Shaping a nanobody for a DUF488 domain protein

A surface crowded with charges poses a chemical problem: its polar groups are already comfortable in water, and a binder must compensate them for any water it displaces. The site here, on a DUF488 domain-containing protein from Candidatus Bipolaricaulota, mixes helices rich in glutamate and arginine with leucines and loop prolines. Every structure and binding outcome below is computed, and none has been measured.

The target sequence is: MALRQTYLSMKSKLPPGAETVLVMRGRGNDDLAPAEELFHEFSELKGEFVPGCGYPSAIHYAWEKSDYERRFRSQIRANPRALARLKELADRATTRDIFLICYEGEDKPCHRHLLLEIAQEEFGAIVDPRPFRPAGDPNSP

The starting nanobody (VHH) is: QVQLVESGGALVQPGGSLRLSCAASGFTLNTYSMRWYRQAPGKEREWVAGMMGLTGSTSYEDSVKGRFTISRDDARNTVYLQMNSLKPEDTAVYYCNVRSEDSYWGQGTQVTVSS

In silico complex, binder last:
């Protein structure tokens, strides 16, 4: 049992009784979501992306140009409520799978991956970052 | 206390190959994303490749995709950049970078691709 991750359109394919935590803004866990300023800057940078500029996608461009990884990690580590929530999830994940969920698919950077990394580093959380694979998925082994 | 030390830069002919190394200390590589950047004279430092810490997922700047490969050896706490089919426009100082609460950079290693 582990702290795990997936994305919103996969949520309906999770096993019955899987615990899910939505970590995008406005869905009940805003302490685990990017702060408004980072979210807005990231969104604007995605809109500035031009194919052929050197980055493989708008998300990769915005992620790197906003310094998202450093800013988000700093936000979480500076927020005692975020750390307490993440520790609670890490502790419960020892007895059940808990899926952190955001919008981005598996091939894009997303703050849900950073939350797994922080939980492992700060609390020794058991994490499983692998994509969830429902039965019959053509990408399933 | 975080330290990054790049090595492996050299002078090489067009079409040649090099492997750059970035030895890390003061943190565990599989916890943080690692990046390679490069800076040619008179230009801004530009992103080349990245590897996410936990998942190991890789991404590349368009002009190096298919030619460069980022990898890591967790036992040696070292990140690599295998550079194949080198072109004169790849000439730059190459830096590795990790971002935690601060941004940490190595001192860089010079790659020169010239006839």
């Amino acid at each position: 049992m582990a702290l795990r991750q997936t994305y919103l359109s996969m949520k309906s394919k999770l096993p019955p009784g899987a615990e899910t935590v939505l970590v995008m803004r406005g869905r009940g866990n805003d302490d685990l979501a990017p702060a408004e300023e980072l979210f807005h800057e990231f969104s604007e940078l995605k809109g500035e992306f031009v194919p052929g500029c050197g980055y493989p996608s708008a998300i990769h461009y915005a992620w790197e140009k906003s310094d998202y990884e450093r800013r988000f990690r700093s936000q979480i580590r500076a927020n005692p409520r975020a750390l307490a929530r993440l520790k609670e999830l890490a502790d419960r994940a020892t007895t059940r799978d808990i899926f952190l969920i955001c919008y981005e698919g598996e091939d894009k950077p997303c703050h849900r991956h950073l939350l797994l990394e922080i939980a492992q580093e700060e609390f020794g959380a058991i994490v499983d970052p692998r994509p969830f694979r429902p039965a019959g998925d053509p990408n399933s082994p | 206390q975080v330290q990054l030390v790049e090595s492996g830069g050299a002078l090489v002919q067009p079409g040649g190959s090099l492997r750059l190394s970035c030895a890390a200390s003061g943190f565990t590589l599989n916890t943080y994303s690692m990046r390679w950047y490069r800076q040619a004279p008179g230009k801004e430092r530009e992103w080349v490749a990245g590897m996410m810490g936990l998942t190991g997922s890789t991404s590349y700047e368009d002009s190096v995709k298919g030619r460069f490969t980022i990898s890591r050896d967790d036992a040696r706490n070292t990140v690599y950049l295998q550079m194949n089919s080198l072109k004169p426009e790849d000439t730059a100082v190459y830096y590795c970078n990790v971002r935690s609460e601060d941004s940490y950079w190595g001192q860089g290693t010079q790659v020169t691709v010239s006839s």

Numbering runs sequentially along each chain, with no antibody scheme. Initially, the binder's Arg35 and Arg99 pair with target acids, its Thr31 and Tyr32 lie against the target's Arg73 and Glu121, and its CDR2 loop sits around the target's His113. Each candidate makes substitutions in the parent, the best binder design so far, and is compared with it.

When p.Arg35Asn is modeled, the complex is greatly destabilized. The binder's Arg35, in CDR1, forms salt bridges with the target's Glu64 and Glu69, while the variant has no reliable docking position. Asparagine is shorter and neutral, so it probably cannot reach or compensate these acids.

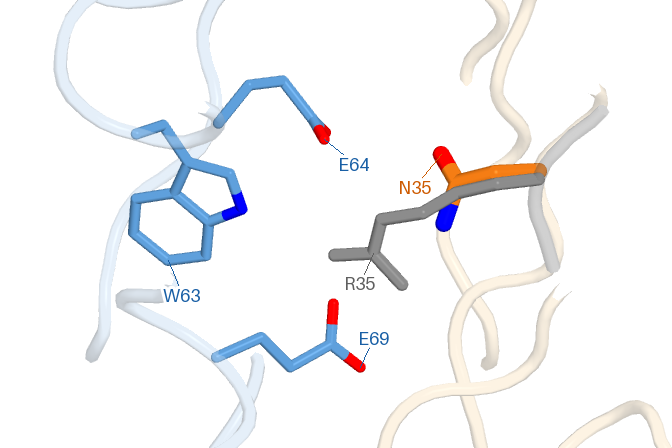
The p.Arg35Asn site beside target Trp63, Glu64 and Glu69, with the old side chain gray, the new one orange and target residues blue. Throughout, dashed lines are the polar contacts of just the one model drawn; the description keeps to bonds found in a majority of the models.

Predicted binding after p.Tyr32Thr and p.Gly53Pro is much weaker. The binder's Tyr32 rests against target Arg73 and Glu121 and hydrogen-bonds to Arg77 and Glu121, whereas its Gly53 only grazes target Glu117. The variant cannot be placed with confidence. Losing the ring or stiffening CDR2 could be responsible.

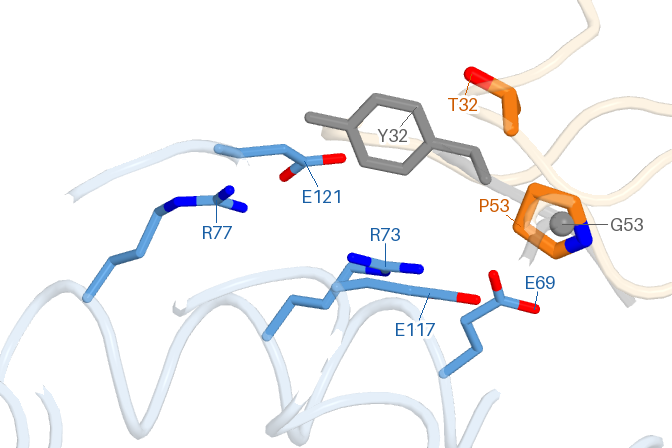
The p.Tyr32Thr and p.Gly53Pro sites near target Arg73, Arg77, Glu117 and Glu121.

Between the parent and a candidate with p.Thr31Tyr, p.Arg35Asn, p.Ser59Leu and p.Ser100Trp, the better predicted binder is the parent, by far. The binder's Thr31 contacts target Arg73 and Glu121, and the two serines are marginal. No dependable pose emerges, but since p.Arg35Asn does that alone, we learn little about the other changes.

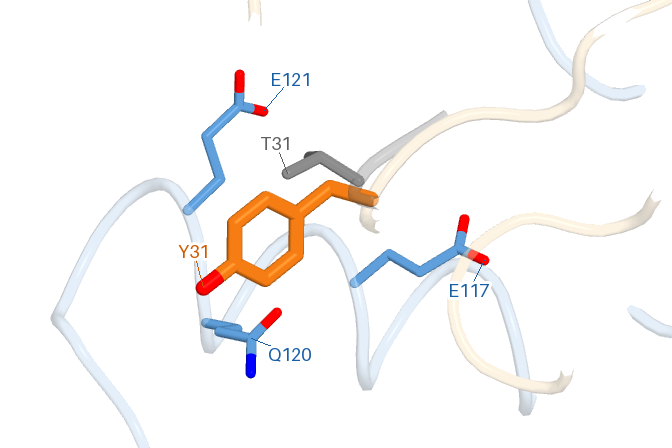
The p.Thr31Tyr site near target Glu117, Gln120 and Glu121, with the variant overlaid on the parent's pose.

Bearing p.Leu54Phe and p.Ser59Asn, the nanobody is expected to bind much less strongly. Its Leu54 nestles among target Leu116, Glu117, Val127 and Pro129, while its Ser59 just brushes target His60. The variant's placement is uncertain. A rigid ring may fit poorly where a branched leucine sits, though the two changes are not separated.

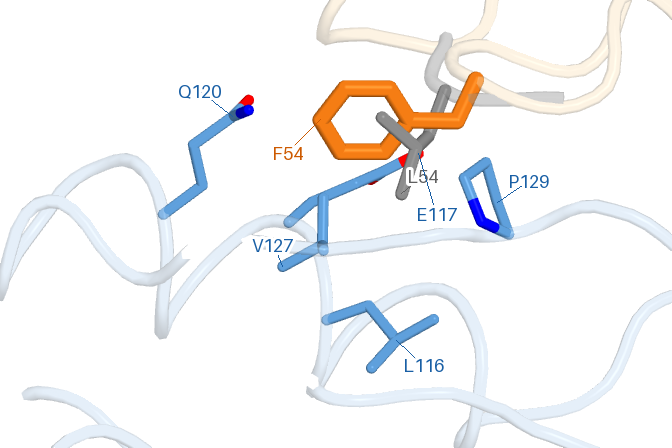
The p.Leu54Phe site among target Leu116, Glu117, Val127 and Pro129.

When p.Thr55Val is modeled, the complex is greatly stabilized. This CDR2 threonine leans on target His113, and valine keeps that contact while adding target Pro129. Valine has nearly the same shape, with a methyl in place of the hydroxyl, which probably suits these rings and avoids burying a polar group. The binder's Leu54 trades target Val127 for Gln120, and its Ser33 loses a backbone hydrogen bond to target Glu69. This candidate becomes the parent.

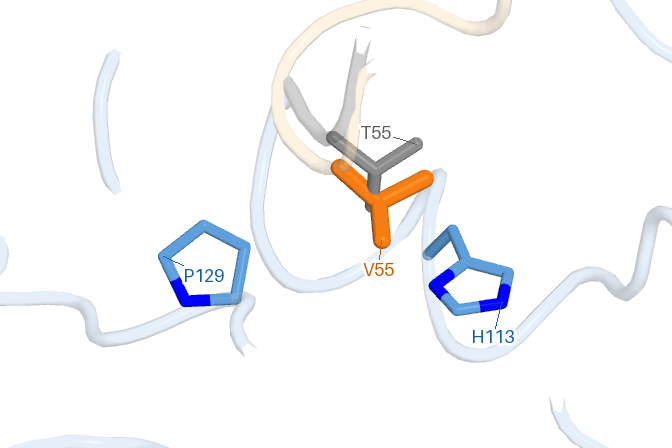
The p.Thr55Val site against target His113 and Pro129.

Computed binding after p.Tyr32Trp, p.Met52Trp, p.Leu54Asn and p.Ser57Lys is much weaker. In the parent, Tyr32 meets target Arg73 and Glu121, Met52 meets target Pro109 and His113, and Leu54 meets target Glu117, Gln120 and Pro129. Its Ser57 is peripheral. No trustworthy arrangement remains, perhaps because of the added bulk or the loss of the nonpolar leucine.

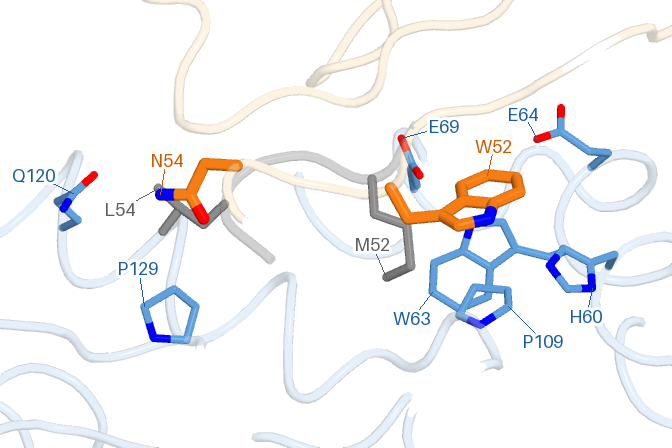
The p.Leu54Asn and p.Met52Trp sites near target Trp63, Pro109, Gln120 and Pro129, with the variant overlaid on the parent's pose.

Of the parent and the p.Tyr32Gly variant, the parent is predicted to bind far better. Glycine retains neither the tyrosine's packing against target Arg73 nor its hydrogen bond to target Glu121. The binder's Thr31 also loses its backbone bond to target Arg73, and its Met52 leaves target Pro109. The side chain may therefore help seat the surrounding loop.

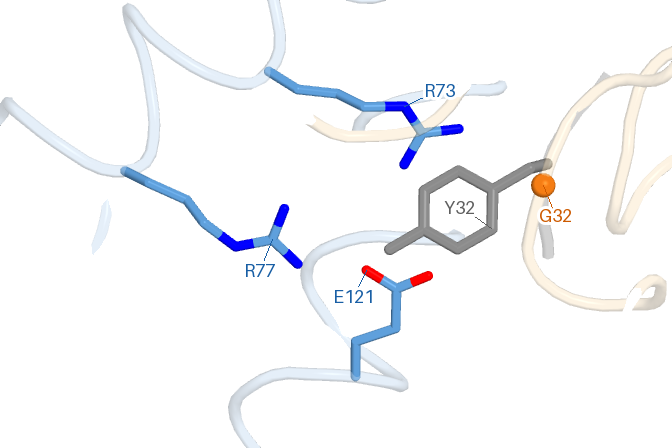
The p.Tyr32Gly site facing target Arg73, Arg77 and Glu121.

Bearing p.Tyr32His and p.Glu101Asp, the nanobody is expected to bind more strongly. Histidine keeps a ring and the hydrogen bond to target Glu121, but gives up the packing against target Arg73. In CDR3, the shorter aspartate loses glutamate's salt bridge to target Arg77 and only skims target Arg70. The binder's Ser33 regains its backbone bond to target Glu69, yet the contacts do not clearly explain the gain. Both substitutions are carried forward.

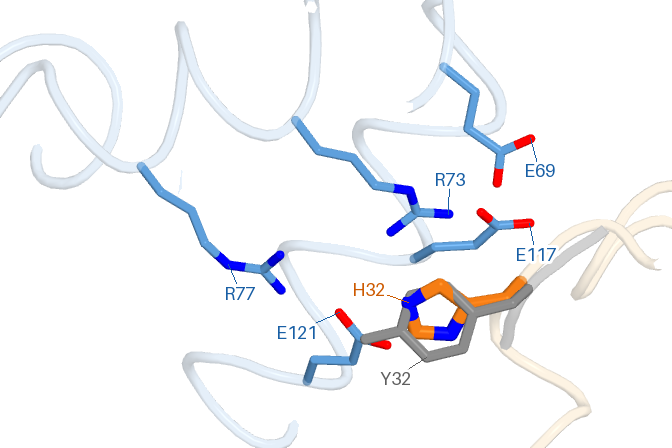
The p.Tyr32His site near target Arg73, Arg77 and Glu121.

When p.Thr31Gln, p.Ser33Gly, p.Leu54Arg and p.Arg99Asn are modeled together, the complex is greatly destabilized. The parent's Thr31 and Ser33 hydrogen-bond to target Glu121 and Glu69 respectively, its Leu54 lies against target Leu116 and Pro129, and its Arg99 pairs with target Glu64 and Asp67. With all these disturbed, the docking is unresolved and no single change can be blamed.

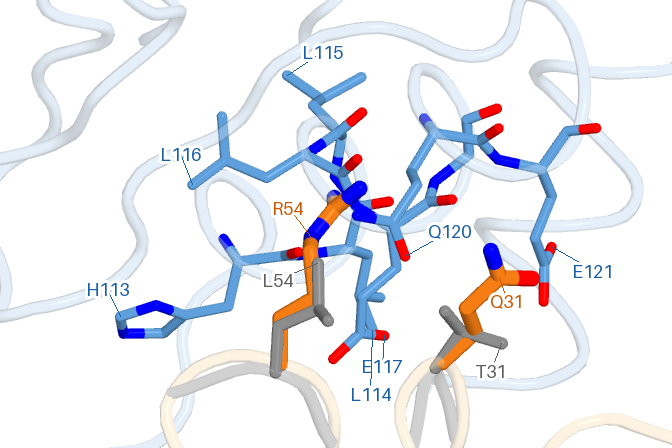
The p.Leu54Arg and p.Thr31Gln sites near target Leu116, Glu117, Gln120 and Glu121, with the variant overlaid on the parent's pose.

Predicted binding after p.Met34Ala, p.Gly53Ile, p.Ser57Leu and p.Ser100Gly is stronger. The binder's Ser57 hardly reaches target Glu106, but leucine lies along target Asp107, Lys108 and Pro109, where the proline and the lysine's carbon chain offer nonpolar surface. That is a plausible, unisolated source of the gain. Binder position 34 has no lasting contact either way, position 100 stays marginal, and Ile53 lacks glycine's backbone bond to target Glu117.

Elsewhere, the binder's Asn30 and Thr31 engage target Gln120 and its Met52 reaches target Trp63, while its His32, Tyr37 and Ser33 backbone lose hydrogen bonds. All four substitutions enter the parent.

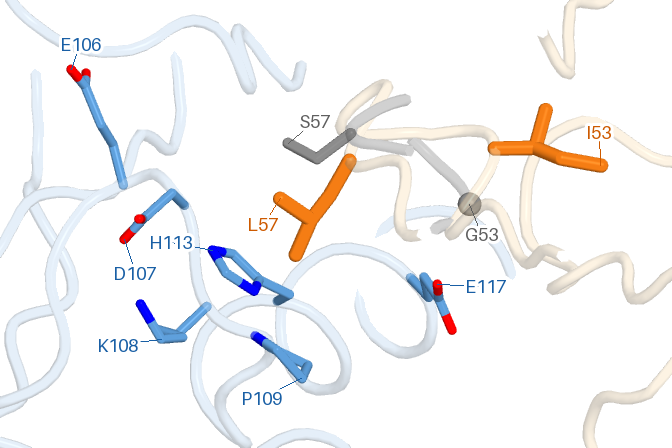
The p.Ser57Leu and p.Gly53Ile sites near target Asp107, Lys108, Pro109 and Glu117.

Between the parent and a candidate with p.Met52Phe and p.Leu57Gly, the predictions strongly prefer the parent. Its flexible Met52 fits among target Trp63, Pro109, His113 and Leu114, and its Leu57 covers the adjacent target loop. The variant finds no convincing pose. Phenylalanine may be too rigid, and glycine has no side chain to cover that loop.

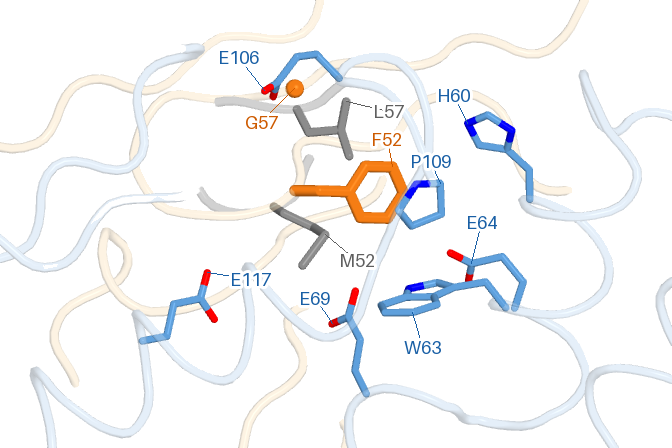
The p.Met52Phe and p.Leu57Gly sites near target Trp63, Glu106 and Pro109.

Bearing p.Leu54Asn and p.Ser59Lys, the nanobody is expected to bind much less strongly, and its position becomes uncertain. The parent's Leu54 presses against target Leu116 and Glu117, while its Ser59 only brushes target Pro56 and His60. Replacing nonpolar contact with an amide is the likelier cause, though the lysine could contribute.

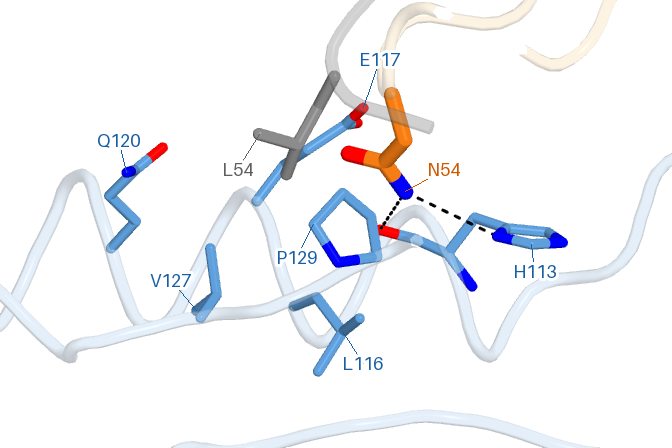
The p.Leu54Asn site near target Leu116, Glu117 and Pro129.

When p.Val55Ile is modeled, the stability of the complex is essentially unaffected. Isoleucine keeps valine's contact with target His113 but not with Pro129. Both side chains are branched and nonpolar, and the extra carbon seems to add nothing. Valine stays.

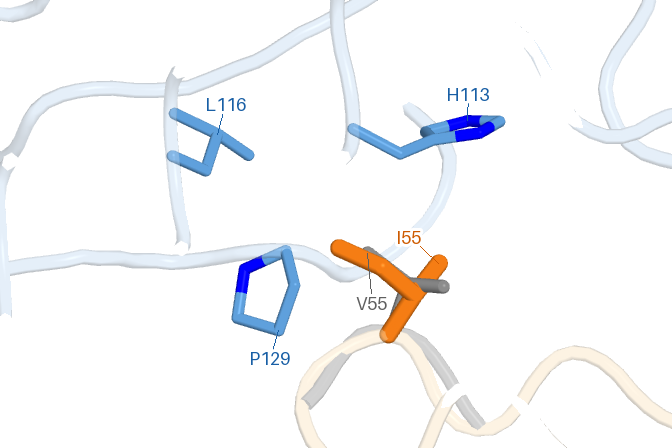
The p.Val55Ile site beside target His113, Leu116 and Pro129.

Computed binding after p.Asp101Ala is weaker. In the current parent, Asp101 forms salt bridges with target Arg73 and Arg77, which alanine scarcely touches. Losing them apparently outweighs any relief from repulsion by the nearby target Glu121.

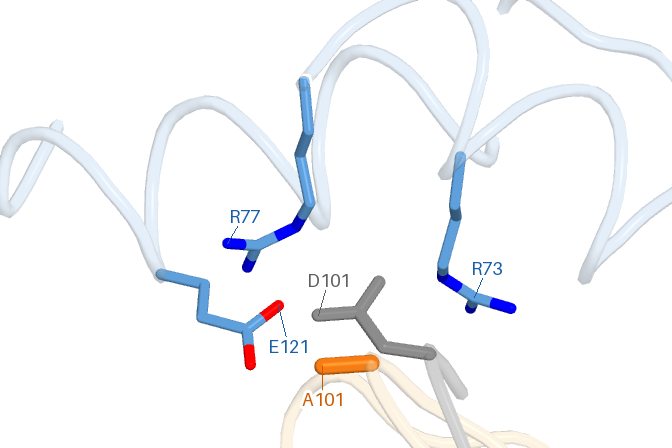
The p.Asp101Ala site facing target Arg73, Arg77 and Glu121.

Of the parent and the p.Asn30Arg variant, the better predicted binder is the parent. Its Asn30 hydrogen-bonds to target Gln120, while arginine makes no persistent contact, perhaps being too long for that partner. The binder's Tyr37 recovers a hydrogen bond to target Glu64, apparently without making up the loss.

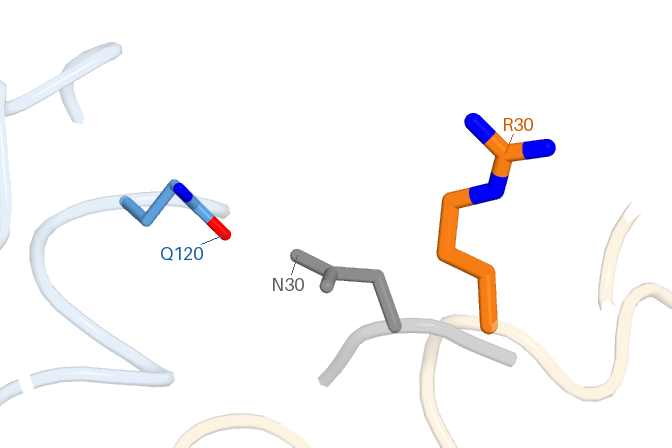
The p.Asn30Arg site beside target Gln120.

Bearing p.Ser33Arg, p.Leu54Trp, p.Leu57Arg and p.Arg99His, the nanobody is expected to bind much less strongly. These replace a hydrogen-bond donor to target Glu69, both CDR2 leucines and a salt-bridge partner of target Glu64. No credible pose results, and crowding and altered charge are both possible causes.

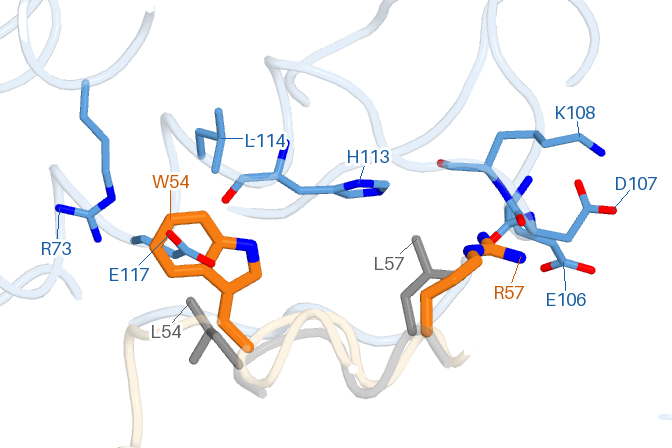
The p.Leu57Arg and p.Leu54Trp sites near target Asp107, Lys108, His113 and Glu117, with the variant overlaid on the parent's pose.

The best design overall carries p.Tyr32His, p.Met34Ala, p.Gly53Ile, p.Thr55Val, p.Ser57Leu, p.Ser100Gly and p.Glu101Asp. Its interface is confidently modeled, and it is predicted to bind far better than the starting nanobody.

Its sequence is: QVQLVESGGALVQPGGSLRLSCAASGFTLNTHSARWYRQAPGKEREWVAGMMILVGLTSYEDSVKGRFTISRDDARNTVYLQMNSLKPEDTAVYYCNVRGDDSYWGQGTQVTVSS

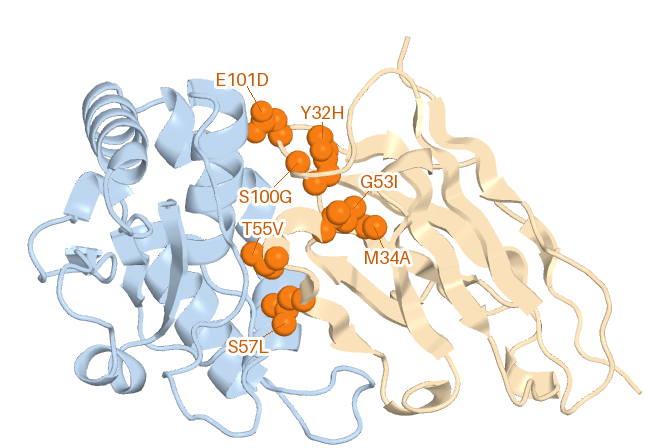
The final complex, with the target pale blue, the binder pale orange and side chains that differ from the start as orange spheres.

For this target, the predictions favor a nonpolar CDR2 flanked by matched charges. Valine or isoleucine suits binder position 55, against target His113. Met52, Leu54 and Leu57 of the binder cover the surface from target Trp63 and Pro109 to Leu116. Every candidate replacing Met52 or Leu54 fares badly, although always with other changes present.

On the polar side, the predictions favor the binder's Arg35 against target Glu64 and Glu69, an acid at binder position 101 facing target Arg73 and Arg77, and the binder's Asn30 beside target Gln120. The binder's Thr31, Ser33 and Arg99 add polar contacts, and its framework Trp47, Glu61 and Asp62 meet the target loop from Gly54 to Pro56, though none of these is tested alone. The predictions argue against removing those salt bridges, cutting binder position 32 down to glycine, putting arginine at 30, or returning a hydroxyl to 55.